A binder for this site on Soj, a chromosome-partitioning ATPase from Bifidobacterium, has to fit a chemically mixed surface. Nonpolar side chains from a helix and neighbouring strands lie among loops bearing both positive and negative charges, so it must bury hydrocarbon without stranding polar groups. The binder here is a nanobody, numbered sequentially along its chain. All structures and binding outcomes below are computed, and none rests on a measured affinity.

The target sequence, possibly a single domain, is: MNTNTKTVAFVNLKGGVGKTTSAIGTAEALTRLGRTVTVRDADPSGAATLWAHKAESAGRPLPFGVEVVNRFTVAAPAEEEWVLIDTPPLQTDLVEAAVDAADLVLLVTTTGPIDLERMLETIRQINKPSSVLLTQTRYGTRSLRHAEEFLAENGLARCQETIPYKEAMRLASDEGRFPSASGYGLIARELSDAFAA

The starting nanobody is: EVQLVESGGGLVQPGGSLRLSCTTSTSLSVFFGLGWYRQAPGKQRELVASIIGGRRTNYADSMKGRFTISRDNARNTVFLEMNNLTTEDTAVYYCNAGTAGLPSGSEDYWGQGTQVTVSS

Predicted starting complex, target first:
């Protein structure tokens, strides 16, 4: 059992915000930094597992494992340095187990005002360190500035980097490929720095 | 606004023990990193001990086996138990807390420090 294993749970409030993409993208970026990584697919949609299958079928297997887990296996010991958990929708026993297993919860959300308000209410129920990952952003927009200000005003932690909206990211999930220059390299560095402190 | 307040420093003889406390104005659960650093005169601030993710502890090599970091979430307090102190442990000890990412990604929260002096 590797007692240094770093476990991050990726959580969202609604579908379509890029949670699975963020788990896969972060795993790829950590692997490029020379880390060993496994992704635990706890989402009943199986999106991370499907991604891995498509990548393998295309002759470009992911450089990390993806395994299906349930509430009894989500916290199992890992040989890898990093475990990234792609969680099910909130309000299930499995998401509770995944959050309990994690050292850090990344809350994945877009900049929508209603999404931000609901996210604030949800964070109060999480008894683990958490940080917000803003996705589908567009630089220089009022909505991005508002989201960043909202998080700061409410004392919420967030990743310094955001993940911009890109059509290539949508197509990547369809093809089982991850586009280069995705932004997750900066997220992986932020996570690495946080755990090294 | 987050505030960290250290207490428990003082004068102690070599071989003695001290327990430092750091009380935070907010819940400890919001911080990803909690820790203790120290700075002796003319030296750089150095890590003494940390808790990452609520339970992952790290110690500088010279502190292993002598110092213990712990937390009490109900009291919003981080402790440093220091045993078998030597004169090389004389320093100002600082409590440190940070979030994963901003706001503290570039600037952690720091206490004012508490002086520990080990002398016979």

Initially, CDR1 rests S29 against target N127, and F32 against target L104, P129, A194 and F195. In CDR2, I52 meets target A197 and R56 hydrogen-bonds to the backbone of target N4 and T5. In CDR3, L102 pairs its backbone with that of target R158. Each candidate is made from the best design so far, called the template, and compared with it.

The first candidate is G53K+G101Q. In CDR2, G53 only grazes target D103, while G101 in CDR3 has no steady partner. Binding is predicted to improve, and this becomes the template. K53 lies against target D103 and P129, though near the like charge of K128. Q101 rests on target A157 and R158 and hydrogen-bonds to the R158 backbone. Binder A100, L102 and S104 also gain contacts, with target S131, Q160 and A194 respectively. A better seated CDR3 may explain the gain, although neither mutation is isolated.

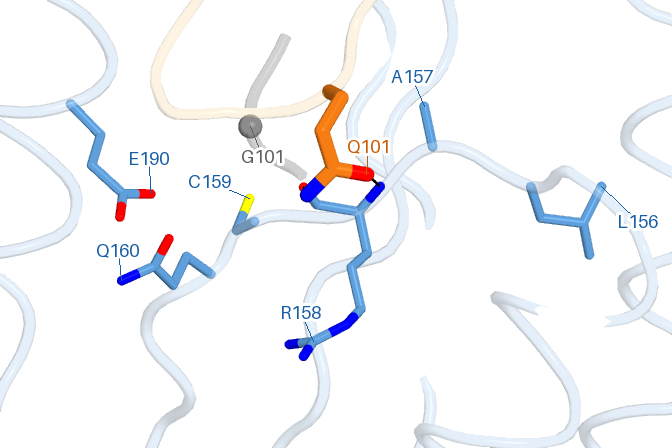
G101Q beside target A157, R158 and Q160, with the old side chain gray, the new one orange and target residues blue. The close-ups each come from a single predicted structure, whose polar contacts are dashed; the text counts only contacts that most of the models share.

In F31G+L102N, the CDR1 residue F31 only brushes target P129, whereas L102 pairs with the backbone of target R158 and Q160 and leans on C159 and E190. The predicted effect on binding is strongly unfavorable. No reliable pose emerges, so new contacts cannot be read. Asparagine puts an amide where hydrocarbon was packed, and glycine may loosen CDR1; either could be responsible.

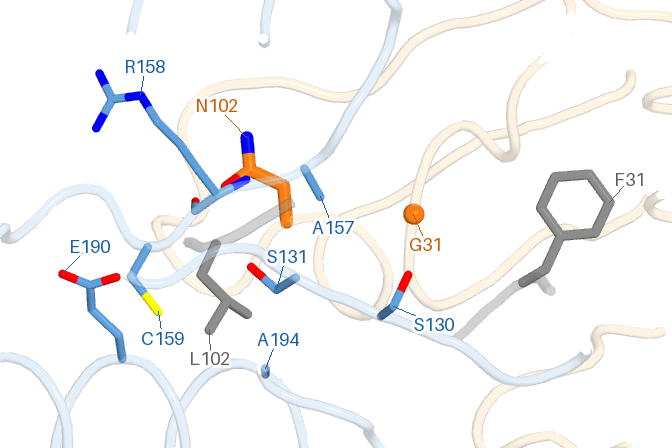
L102N and F31G, with target S131, R158, C159 and E190.

F31N+S104N replaces the same phenylalanine along with S104, the CDR3 residue against target A194. The binder is expected to bind far less tightly, and it cannot be placed with confidence. Both F31 variants fare badly despite the ring's marginal contact, so it may support the loop's shape, but each carries a second mutation.

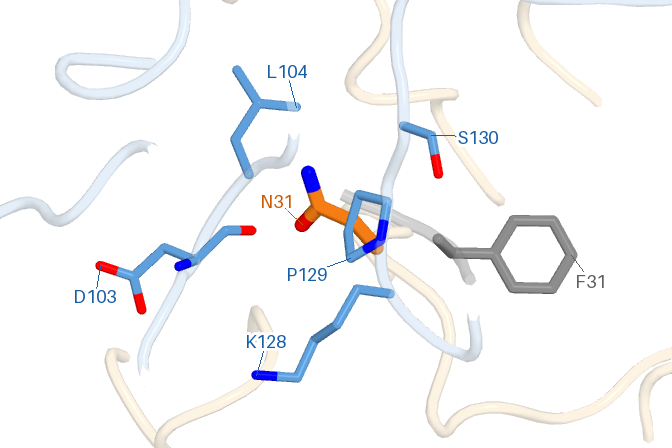
F31N laid onto the template's pose, near target K128 and P129.

K53G+T99P removes the lysine lying on target D103 and P129 and alters T99, a CDR3 residue that skims target A157. In predicted binding, this is a large step backward from the template. G53 and P99 hardly touch the target, and binder A100 loses its packing on target P129 and S130 and its backbone hydrogen bond to S131. New CDR2 contacts, including I52 on target F195, do not compensate. Proline may distort the backbone next to A100, though the return to glycine could also contribute.

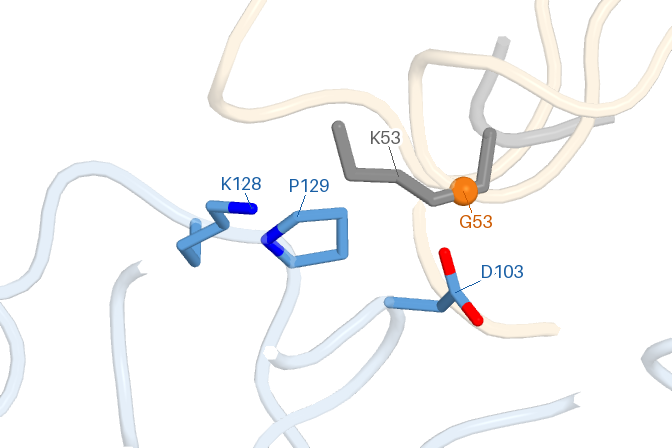
K53G with target D103, K128 and P129.

V30I+P103G changes V30, which sits loosely beside the target's I126 to P129 stretch, and P103, which rests on target Q160. Binding is predicted to worsen. Neither replacement makes firm contact, and binder A100 and S104 lose their packing on target S131 and A194. Exchanging rigid proline for flexible glycine plausibly relaxes CDR3.

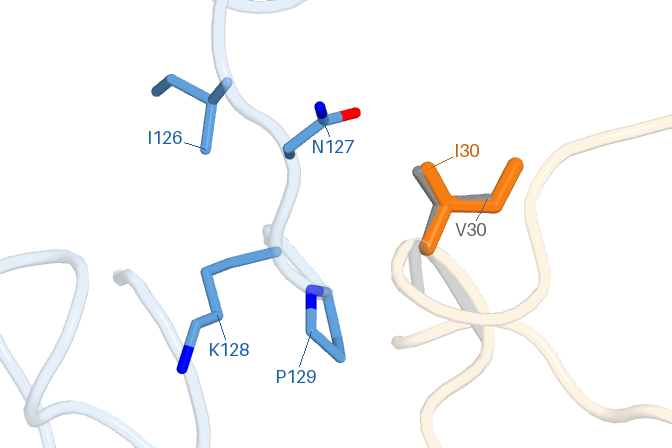
V30I beside target I126, N127, K128 and P129.

L102H+P103S alters both CDR3 residues that lie along target R158 to Q160. The computed effect is highly unfavorable for binding, leaving no trustworthy pose. A polar ring may suit the leucine's place poorly, and serine lacks proline's backbone restraint.

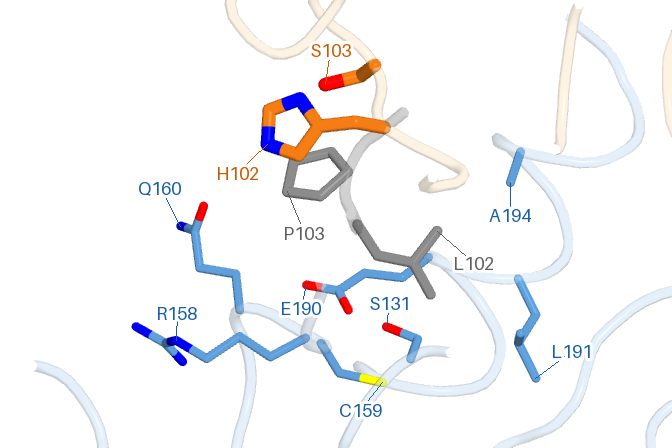
L102H and P103S laid onto the template's pose, near target R158, C159 and Q160.

L102V+P103D changes the same pair, the leucine on target C159 and E190 and the proline on Q160. With these mutations, the binder is expected to bind much less tightly, and its placement is uncertain. Valine is nonpolar but shorter and branched next to the backbone, while aspartate may bring negative charge near target E190.

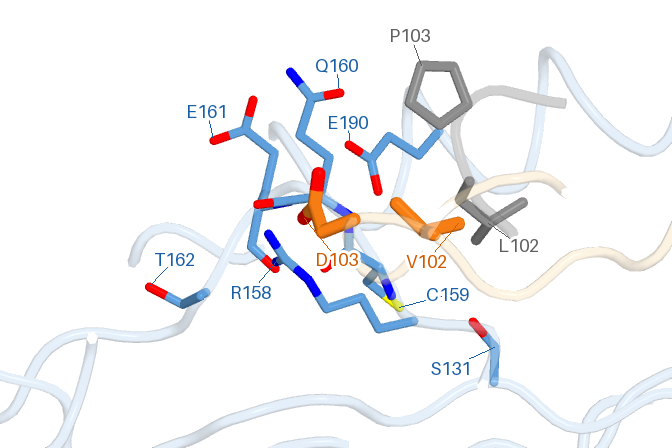
L102V and P103D laid onto the template's pose, near target C159, Q160 and E190.

L102M changes only the leucine that contacts target R158, C159, Q160 and E190. In predicted binding, it is neither a clear gain nor a loss, and the template stays. Methionine keeps the R158 backbone pairing and the packing on C159 and E190, and it reaches target L191. The pairing with Q160 disappears, as does binder A100's packing on target S131. A flexible nonpolar chain of similar size appears to be an even trade.

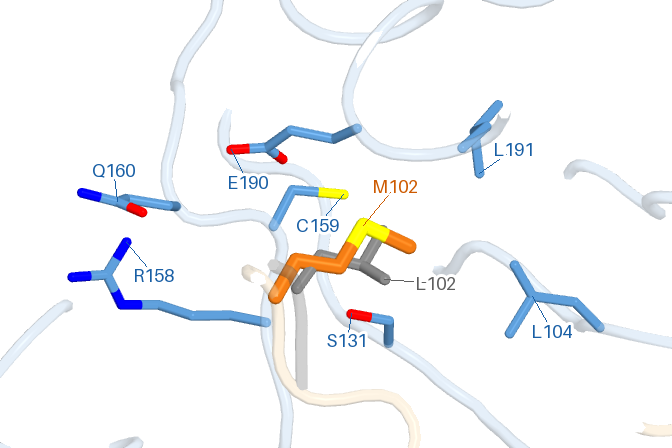
L102M among target R158, C159, E190 and L191.

F32M+L102I combines another change to that leucine with replacement of the ring on target L104, P129, A194 and F195. Binding is predicted to worsen sharply, and no dependable pose is found. Both replacements are nonpolar, so shape may matter. Isoleucine, like valine, branches next to the backbone and could hinder pairing with target R158, but the part played by M32 is unresolved.

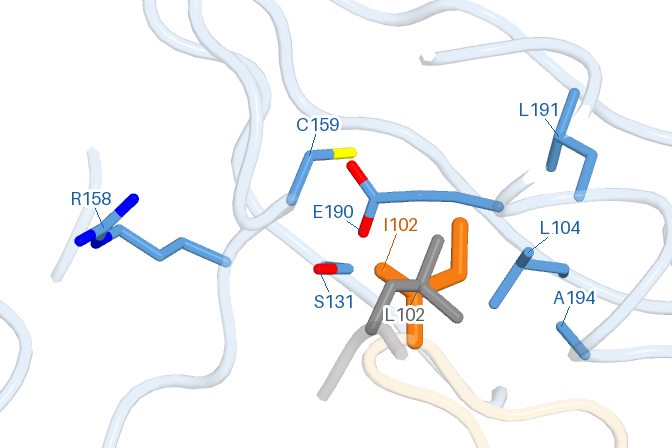
L102I with target S131, R158, C159 and L191.

V30R+F32L alters two CDR1 residues, the loosely placed valine and the phenylalanine on the target's nonpolar patch. The predicted effect on binding is favorable, and this becomes the template. R30 hydrogen-bonds to the backbone of target I123, R124 and I126 and lies against N127. L32 retains target P129, A194 and F195 but not L104, while binder I52 gains F195. Arginine's long reach and hydrogen-bond donors suit backbone carbonyls and may underlie the gain, though the mutations are not tested separately.

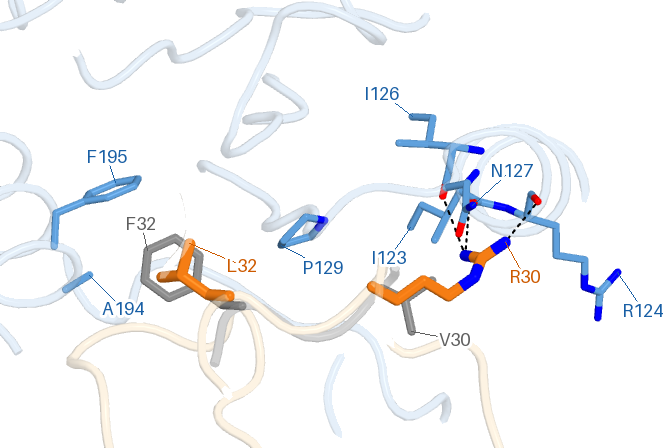
V30R and F32L with target I123, R124, I126, P129 and F195.

N58A+P103F changes a CDR2 asparagine that grazes target A197, together with the proline on target Q160. The binder is expected to bind far less tightly. A58 has no steady contact, and the pose shifts as F103 settles against target L104, S131, R158, C159 and A194. Binder S104 now pairs with the target R158 backbone, while K53 and A100 leave target P129, and A100 also leaves S130. The ring seems to win its contacts by displacing the loop.

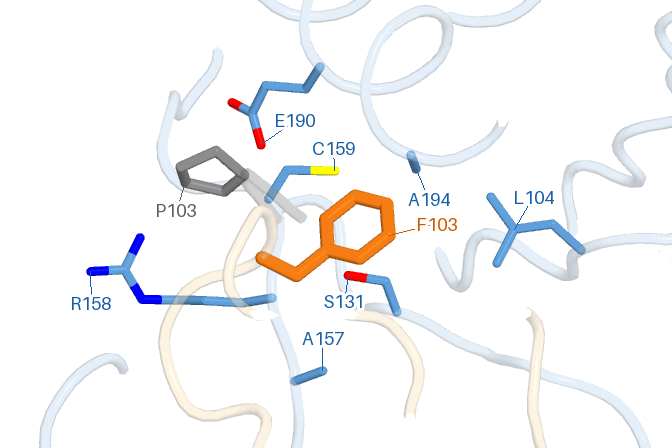
P103F among target L104, S131, R158, C159 and A194.

In R55T+A100F, the CDR2 residue R55 lies on target F195 and A196 and hydrogen-bonds to the F195 backbone, near the like charge of K6. A100 fits against target P129, S130 and S131. For predicted binding, this is a major step backward, with no credible pose. Phenylalanine may not fit where alanine approaches so closely, and threonine lacks arginine's reach.

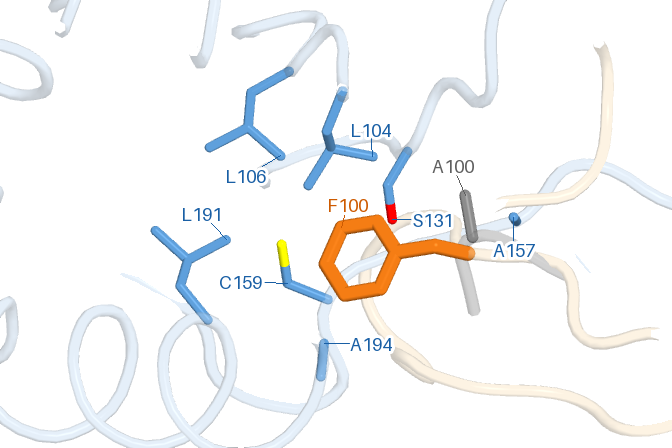
A100F laid onto the template's pose, near target L104, S131 and L191.

S27F+L32K replaces a CDR1 serine hydrogen-bonded to target N127 and the leucine on target P129, A194 and F195. Binding is predicted to deteriorate greatly, and the complex cannot be modelled reliably. Lysine would put a charge on a nonpolar patch, and phenylalanine cannot keep the serine's side-chain hydrogen bonding.

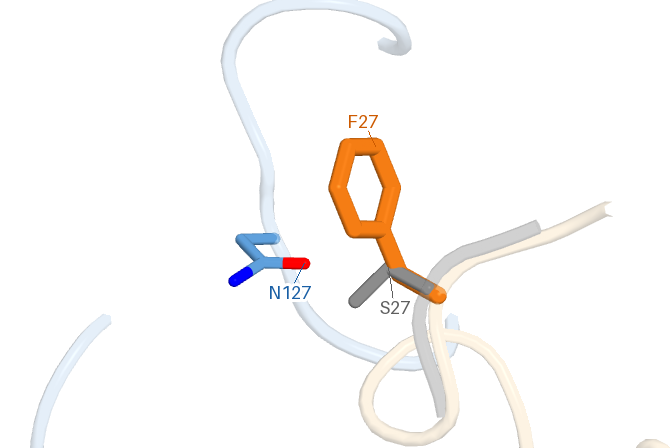
S27F laid onto the template's pose, beside target N127.

K53A shortens the lysine resting on target D103 and P129. Its computed effect on binding is favorable, and it is carried forward. Alanine still touches D103, while binder R55 forms a salt bridge with that aspartate and hydrogen-bonds to the target T5 backbone. Binder S29 takes over from S27 in hydrogen-bonding to target N127, while R30 loses its packing on N127 and L32 on target A194. A methyl group may preserve contact that glycine scarcely makes while leaving D103 more accessible than lysine does.

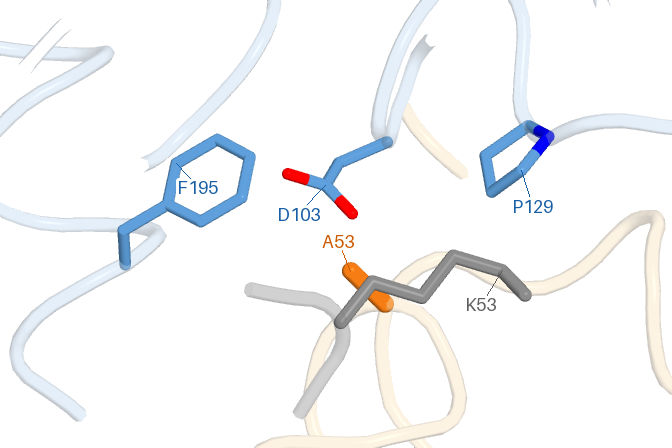
K53A with target D103, P129 and F195.

L102D+P103H replaces the leucine on target R158 to Q160 and the proline, which now touches both Q160 and E190. With this pair, the binder is expected to bind much less tightly, and no convincing pose results. Packing a carboxylate against target C159 would probably be costly, and proline's restraint is lost again.

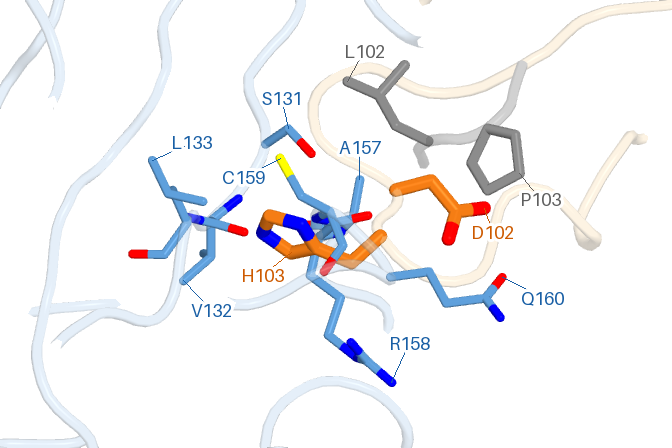
L102D and P103H laid onto the template's pose, near target R158, C159 and Q160.

The best design overall carries V30R+F32L+G53A+G101Q. It is predicted to bind far better than the starting nanobody, with a confidently modelled interface.

Its sequence is: EVQLVESGGGLVQPGGSLRLSCTTSTSLSRFLGLGWYRQAPGKQRELVASIIAGRRTNYADSMKGRFTISRDNARNTVFLEMNNLTTEDTAVYYCNAGTAQLPSGSEDYWGQGTQVTVSS

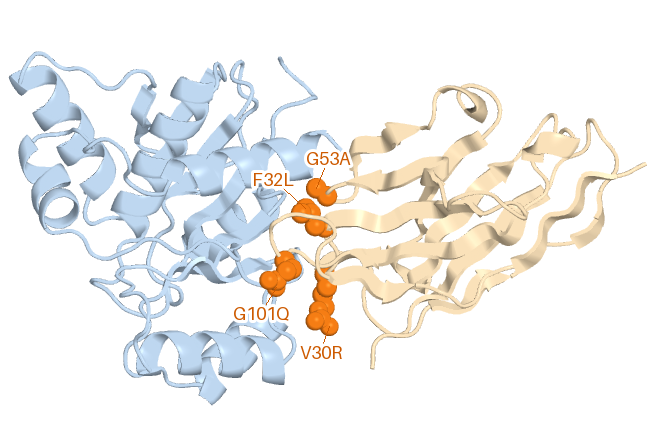
The final complex, with the target pale blue, the binder pale orange and side chains that differ from the start as orange spheres.

The predictions favor a binder whose CDR3 lies closely along target S131 and R158 to Q160. That arrangement uses a small alanine at binder position 100, glutamine at 101 to hydrogen-bond with the target backbone, leucine or methionine at 102, proline at 103 and serine at 104. In CDR1, they favor keeping F31 and placing a nonpolar leucine at 32 against target P129. Arginine at 30 accompanies a gain, although its contacts are not evident in the final model. In CDR2, they favor alanine at 53, I52 against target F195 and A197, and arginines at 55 and 56 to engage target D103 and the N-terminal backbone.

The changes to avoid appear to be bulk at binder position 100, proline at 99, charge at 32, polar or beta-branched residues at 102, and loss of P103. Each comes from paired mutations, so these cautions are less certain than the isolated predictions for L102M and K53A.